# Swapping side chains on a nanobody against a DUF6968 protein

The target is a DUF6968 domain-containing protein from Nocardia cyriacigeorgica.

Target sequence: MRMREFLGSPIAVRELTKDGHPVTVEIAQPDELDGGGGYGCSIRITGLPGPARVTTIGGLDSVHALTLALVWADQVLTQEGCLWEGNPHLGFAPGSNQ

Starting nanobody, numbered sequentially along the chain: QVQLVESGGGLVQPGGSLRLSCAASGFTFSNYSMNWVRQPPGKGLEWVSDISASRSRTTYADSVEGRFTIIRDNDKKMVYLQMTSLKTEDTAVYYCARGAPDPGDFYIINDFDYEGQGTQVTVSS

Backbone model:
């Protein structure tokens, strides 16, 4: 099955805010995709409007999947207007000027 | 509000072909990955296929790879599932589902929204 659930404890967590309300980002350990076509890294986002969402980002190996998941989270949560300790620069991914 | 309306289902013989359509509204369609999922009789939901926002990446469940093709038209806000070489095991209600935000054509393997009433596909002699 290609649908993935966020299992176990996260390897990393970050607390953000949006419009003064808490947003929690949990990052799972990367693991090998079923069928051996690479690795997936799951991120669970709680506190945005609607139900909690688990998104899994694929990559060539565990490092690549983790790196891409962090870039994904940075872009999505920046577009949502989230703040990290009041700062609009969320710090998930390298390559920003901040 | 998000709306996804599936159509194109029907009765088809094994080995036949069918094309499903999904009309999307109520969100910025081009910013999201899109999925097909299905529910066989008496079973839970089964993921079928995913297409990235830019159409650069498609993925398929092993059971349908090589027989099904997911297609999207961002201008018309449509998703399609072209099914060929249909088997009795493909009998199910098929649902179009909105995936995760896809700002950079990421390879997204995720939970997805379940929308509407779906469209029935029946593969029977």
């Amino acid at each position: 099955m290609r649908m993935r659930e966020f299992l176990g404890s996260p390897i990393a967590v970050r607390e953000l805010t949006k419009d003064g309300h808490p947003v929690t980002v949990e990052i799972a350990q990367p693991d090998e995709l079923d069928g051996g076509g690479g690795y997936g890294c799951s991120i669970r986002i709680t506190g945005l409007p609607g139900p909690a969402r688990v998104t899994t980002i694929g990559g060539l190996d565990s490092v690549h999947a983790l790196t891409l998941a962090l870039v994904w989270a940075d872009q999505v949560l920046t577009q949502e207007g989230c703040l990290w300790e009041g700062n609009p620069h969320l710090g998930f991914a390298p390559g920003s000027n901040q | 509000q998000v709306q996804l309306v599936e159509s194109g289902g029907g009765l088809v013989q094994p080995g036949g072909s069918l094309r499903l359509s999904c009309a999307a509204s109520g969100f910025t369609f081009s910013n999201y990955s899109m999925n097909w999922v299905r529910q066989p009789p008496g079973k839970g939901l089964e993921w079928v296929s995913d297409i990235s926002a830019s159409r650069s990446r498609t993925t398929y469940a092993d059971s349908v790879e090589g027989r099904f093709t997911i297609i999207r038209d961002n201008d018309k806000k449509m998703v399609y599932l072209q099914m060929t070489s249909l088997k009795t095991e493909d009998t199910a209600v098929y649902y179009c589902a909105r995936g995760a935000p896809d700002p950079g054509d990421f390879y997204i393997i995720n939970d997805f929204d379940y929308e509407g009433q779906g469209t029935q596909v029946t593969v029977s002699s």

Every structure and outcome here is a computed prediction, and none is a laboratory measurement.

1. The G99W/G104Q/I109Q variant is compared with the starting design, and its predicted binding is far worse. Before the swaps, binder G99 hydrogen-bonds through its backbone to target R53, and G104 grazes target Q75. I109 rests against target L33 and T56, pairing backbones with the latter. The variant cannot be placed reliably on the target, so no single swap can be blamed. The start remains the running best.

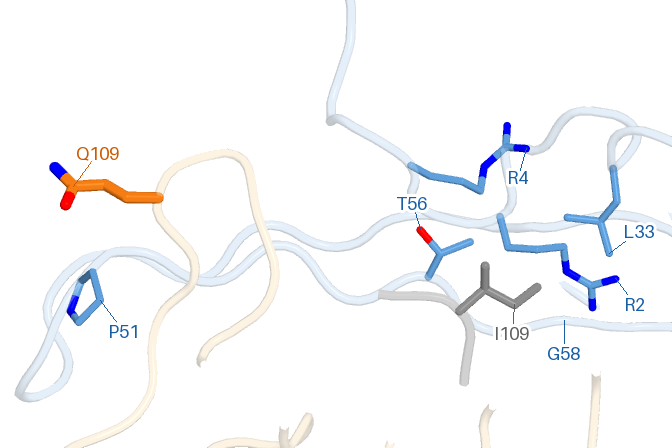
I109Q laid onto the earlier pose near target L33, T56 and G58, with the old side chain gray, the new one orange and target residues blue. Each close-up shows one of several predicted models, with close polar atoms joined by dashes; the text goes by what most predictions agree on, which may be fewer bonds.

2. The binder is altered by I108T, and its modelled grip stays about as it was. Isoleucine only brushes target T55, T56, I57 and W72, while threonine settles against T55. Elsewhere the binder gains contacts with target M1 and R53, but its F106 loses touch with target I57. These shifts may cancel, and the swap is not kept.

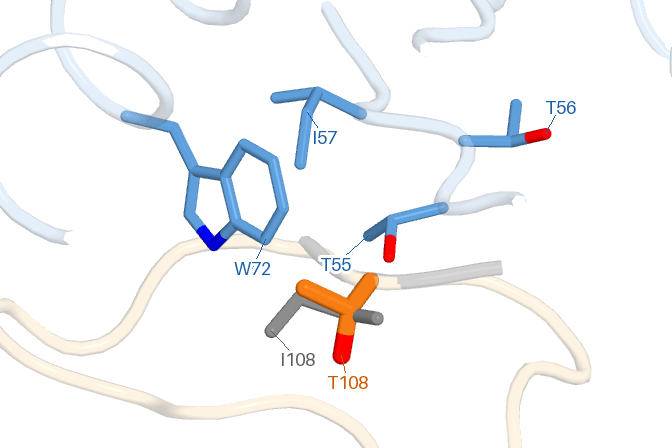
I108T beside target T55, T56, I57 and W72.

3. Introduced into the running best, R55G produces a gain in predicted binding. Neither residue at this CDR2 position has a lasting contact with the target, so direct contacts don't explain it. Binder R98 no longer sits near target R53, which may ease repulsion between two positive charges. R55G is carried forward.

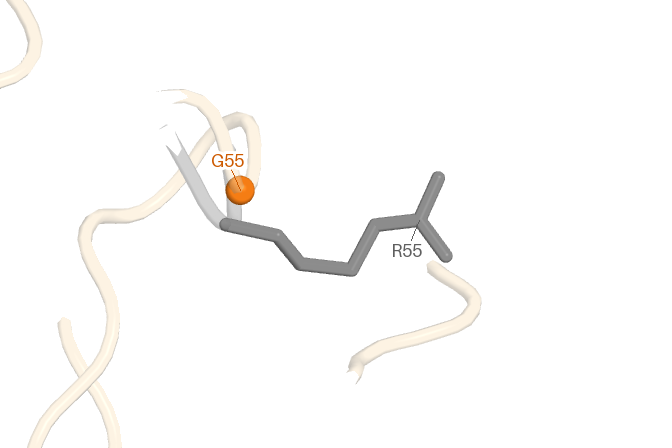
R55G on the binder, with no target residue near enough to draw.

4. Next comes F106M, and the computed consequence is a loss in binding. Methionine meets the same target residues as phenylalanine (I57, L68, V71 and W72), and binder G104 even adds a backbone hydrogen bond to target Q75. A rigid aromatic ring probably fills this hydrophobic patch better than a flexible chain does. F106 stays.

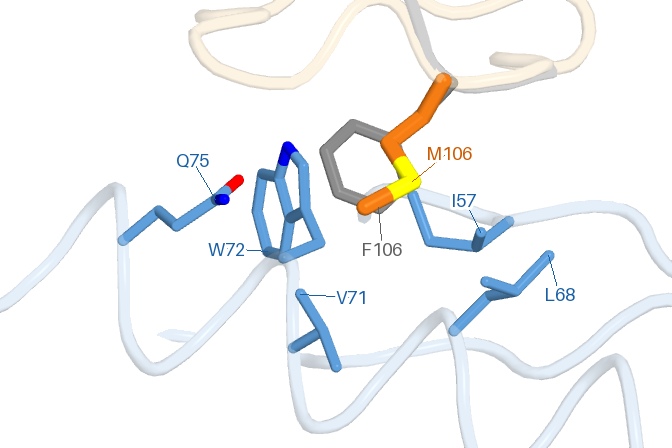
F106M among target I57, L68, V71, W72 and Q75.

5. Introduce I108N and you get a steep decline in predicted binding. Isoleucine lies lightly against the target's T55 to I57 strand and W72, whereas the asparagine variant finds no dependable docking position. Polarity alone is an unlikely cause, since threonine is tolerated. Isoleucine and threonine both branch at the beta carbon, which may keep this stretch of the binder's CDR3 loop extended for backbone pairing. The swap is dropped.

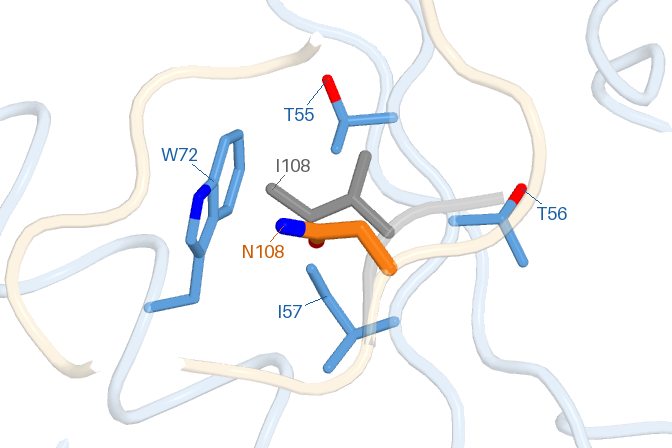
I108N beside target T55, T56, I57 and W72.

6. Carrying S33Y/Y107L/F112Y, the binder forms a predicted interaction far stronger than that of the running best. Binder position 33 has no stable target contact before or after. L107 keeps tyrosine's backbone pairing and contact with target G58 but gives up target L33, and Y112 loses phenylalanine's contact with target M1. Binder I108 now nestles against target I57, though that hardly explains so large a gain. All three swaps are carried forward.

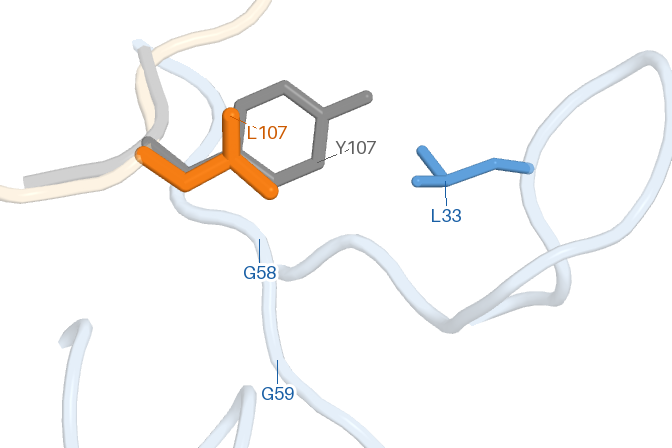
Y107L near target L33, G58 and G59.

7. Set against the new running best, the A100D variant is predicted to bind worse. Alanine only skims target R53 and T55, while aspartate forms salt bridges with target R4 and R53 and a hydrogen bond to T55. However, binder D111 loses its own bridge to R53, and binder W47 and N110 slip off target M1 and R2, although other contacts form nearby. The new charge may compete for a partner that is already taken. A100 stays.

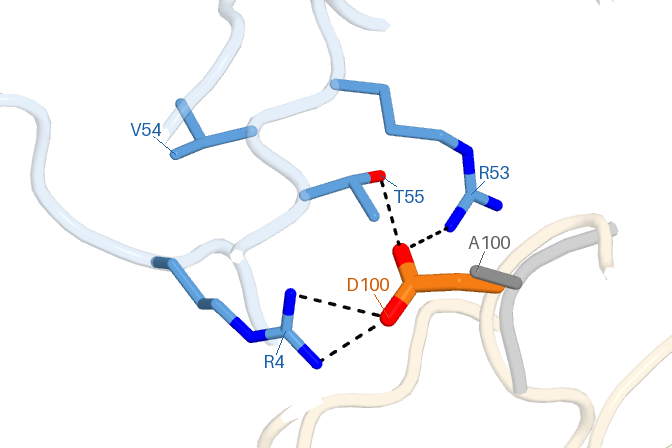
A100D with target R4, R53, V54 and T55.

8. The binder is altered by I108W, and its modelled grip loosens sharply. Isoleucine sits against target I57, but with tryptophan no trustworthy complex emerges. The large ring is probably too bulky here, and like asparagine it lacks beta branching. I108 is retained.

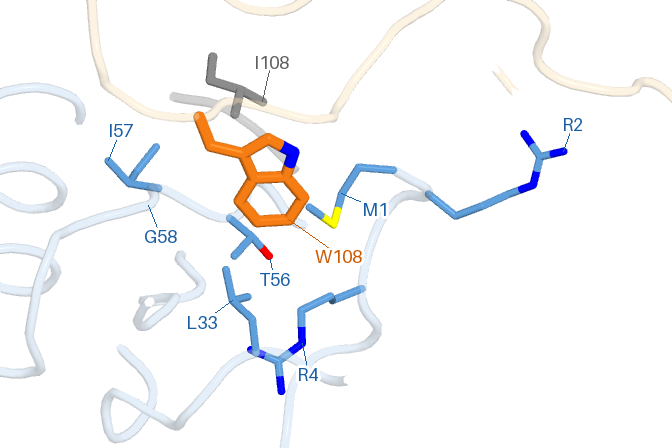
I108W with target residues including L33, T56, I57 and G58.

9. Placed in the running best, G104S produces essentially no change in predicted binding. Serine turns glycine's faint contact with target Q75 into a hydrogen bond, while binder D111 loses its salt bridge to target R53. The two effects may offset each other, and a hydrogen bond often adds little when water could supply it instead. The swap is not kept.

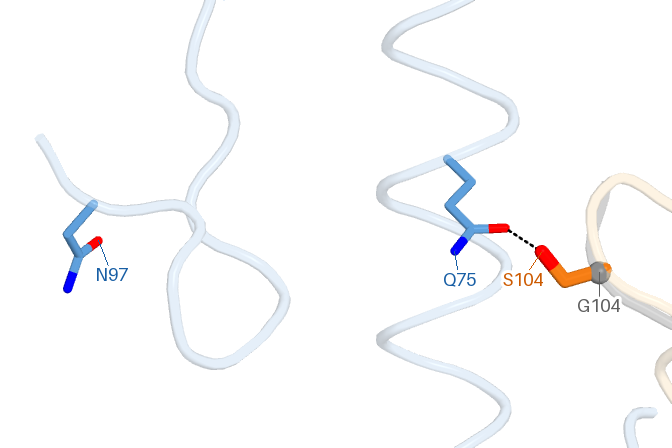
G104S near target Q75 and N97.

10. For G99P/F106M/D111Y, the computed consequence is a large loss in binding. In the running best, binder G99 and D111 both hold target R53, D111 also hydrogen-bonds to target T55, and F106 occupies the hydrophobic patch. The variant has no reliable bound arrangement to inspect. F106M is already unfavorable alone, proline restricts the backbone and tyrosine removes a charge, but this step cannot separate their shares. None is kept.

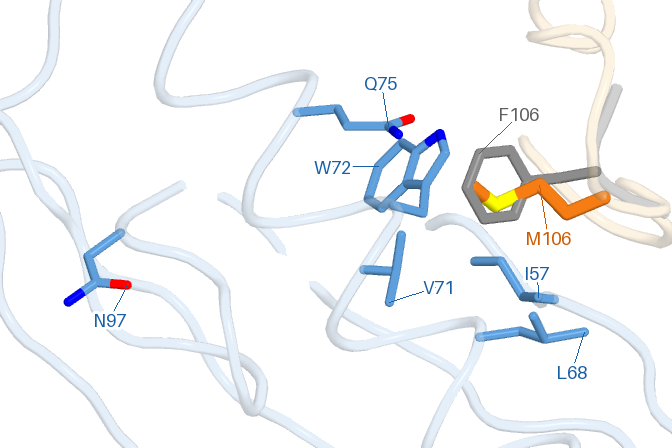
F106M with target I57, L68, V71, W72, Q75 and N97.

11. Introduce P101E and predicted binding falls a long way. Glutamate preserves proline's backbone hydrogen bond to target W72 and its contact with V76, but brings a negative charge close to target E80. Binder D113 also loses its salt bridge to target R53, and contacts with target M1 and R2 fall away. Repulsion and the loss of proline's stiffness could both contribute. P101 stays.

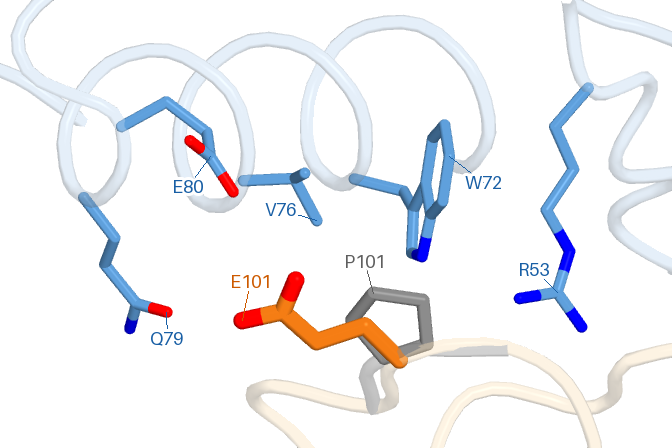
P101E near target R53, W72, V76, Q79 and E80.

12. Carrying F106D, the binder is expected to hold the target far more weakly than the running best does. Phenylalanine lies against target I57, L68, V71, W72 and Q75, while the aspartate variant cannot be docked with confidence. Burying a charge among mostly nonpolar side chains is costly, which would explain why aspartate is more damaging than methionine. The swap is rejected.

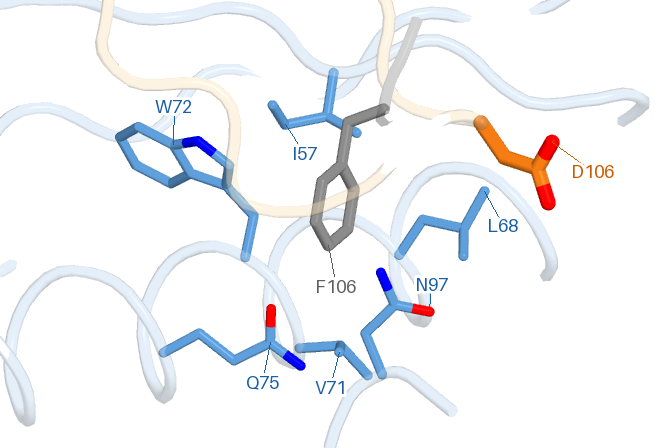
F106D laid onto the earlier pose among target I57, L68, V71, W72 and Q75.

13. The P103V variant is weighed against the running best, and its predicted binding is far worse. Proline touches W72, Q75 and V76 on the target's helix, whereas valine reaches only Q75. Binder A100 gains a contact with target T55, but contacts with target M1 and R2 are lost. Valine is similar in size and also nonpolar, so proline's ring and the bend it imposes are probably what count. P103 remains.

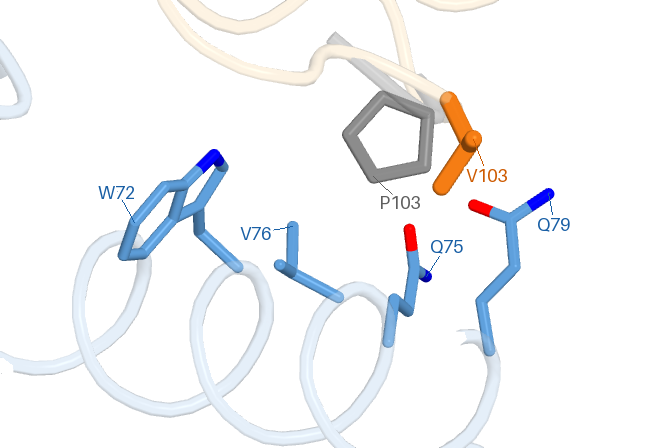
P103V beside target W72, Q75, V76 and Q79.

14. The binder is altered by A100I, and its computed grip is greatly loosened. Alanine makes only glancing contact with target R53 and T55, and the isoleucine variant yields no convincing placement. Together with A100D, this suggests that a larger side chain disturbs the fit here, whether charged or hydrophobic. Alanine is kept.

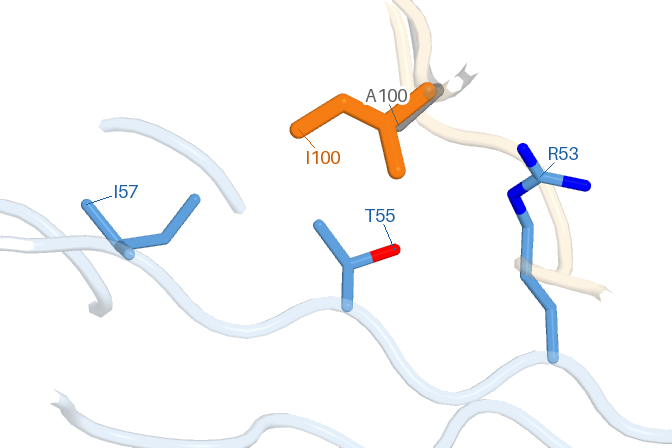
A100I laid onto the earlier pose near target R53, T55 and I57.

15. Introduced into the running best, L107Y leaves predicted binding about the same. Both residues pair backbones with target G58. Tyrosine regains target L33, while binder W47 and N110 lose contacts with target M1 and R2. Since this undoes one swap from step 6 at little cost, that gain probably owes more to S33Y, F112Y or both. L107 stays.

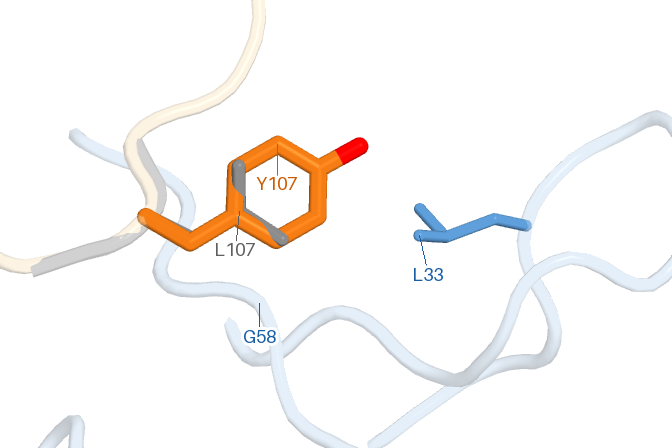
L107Y with target L33 and G58.

16. With P101V/D111W/Y112D, the modelled result is a large loss in binding. V101 keeps proline's contacts with target W72 and V76. W111 trades the salt bridge to target R53 and the hydrogen bond to T55 for a contact with target M3. D112 just reaches R53, where tyrosine had no steady partner. Despite new contacts at target V54 and T55, binder D113 also loses R53, and I108 leaves target I57. Losing both salt bridges is a plausible cause, though no swap is isolated, and none is kept.

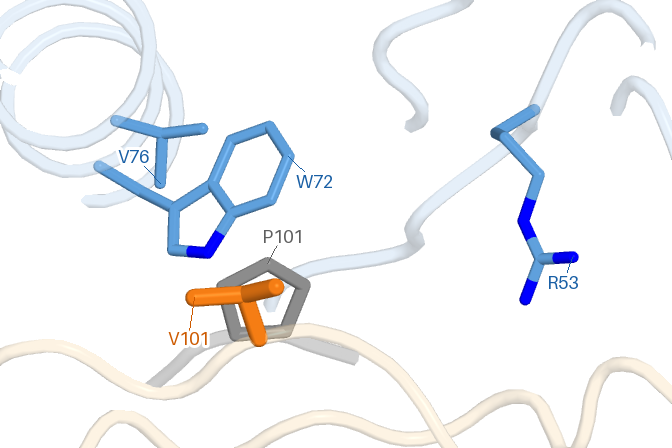
P101V near target R53, W72 and V76.

The best design overall is the one from step 6, which carries S33Y/R55G/Y107L/F112Y. It is predicted to bind far better than the start, with moderate confidence in the modelled interface.

Final sequence: QVQLVESGGGLVQPGGSLRLSCAASGFTFSNYYMNWVRQPPGKGLEWVSDISASGSRTTYADSVEGRFTIIRDNDKKMVYLQMTSLKTEDTAVYYCARGAPDPGDFLIINDYDYEGQGTQVTVSS

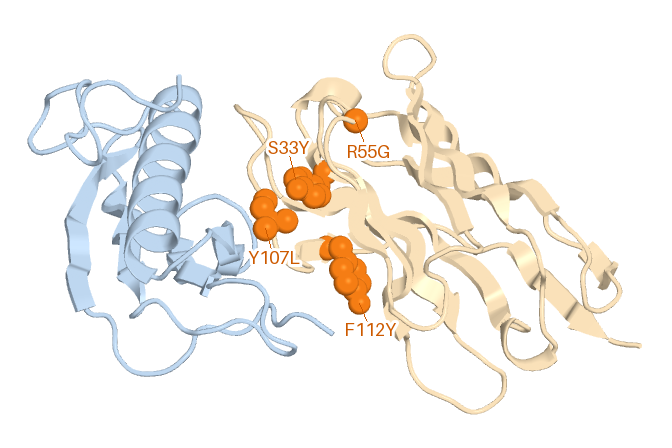
The whole final complex, with the target pale blue, the binder pale orange and the side chains that differ from the start as orange spheres.

The predictions favor a binder whose CDR3 covers both the target's L68 to V76 helical surface and its R53 to G58 strand. Against the helix, they prefer phenylalanine at binder position 106 and prolines at 101 and 103. Along the strand, binder residues 107 and 109 pair backbones with target G58 and T56. Leucine and tyrosine both serve at 107, isoleucine at 109 adds a nonpolar contact with target L33, and 108 does best with a compact, beta-branched side chain.

Around target R53, the favored arrangement has glycine at binder position 99, a small alanine at 100 and aspartates at 111 and 113, although only position 100 is varied alone. The predictions also favor glycine at binder position 55 and the combination that includes tyrosines at 33 and 112, for reasons direct contacts do not reveal. They argue against a charge in the hydrophobic patch, an acidic residue near target E80, extra bulk at binder positions 100 or 108, and new contacts that come at the expense of the existing salt bridges to target R53.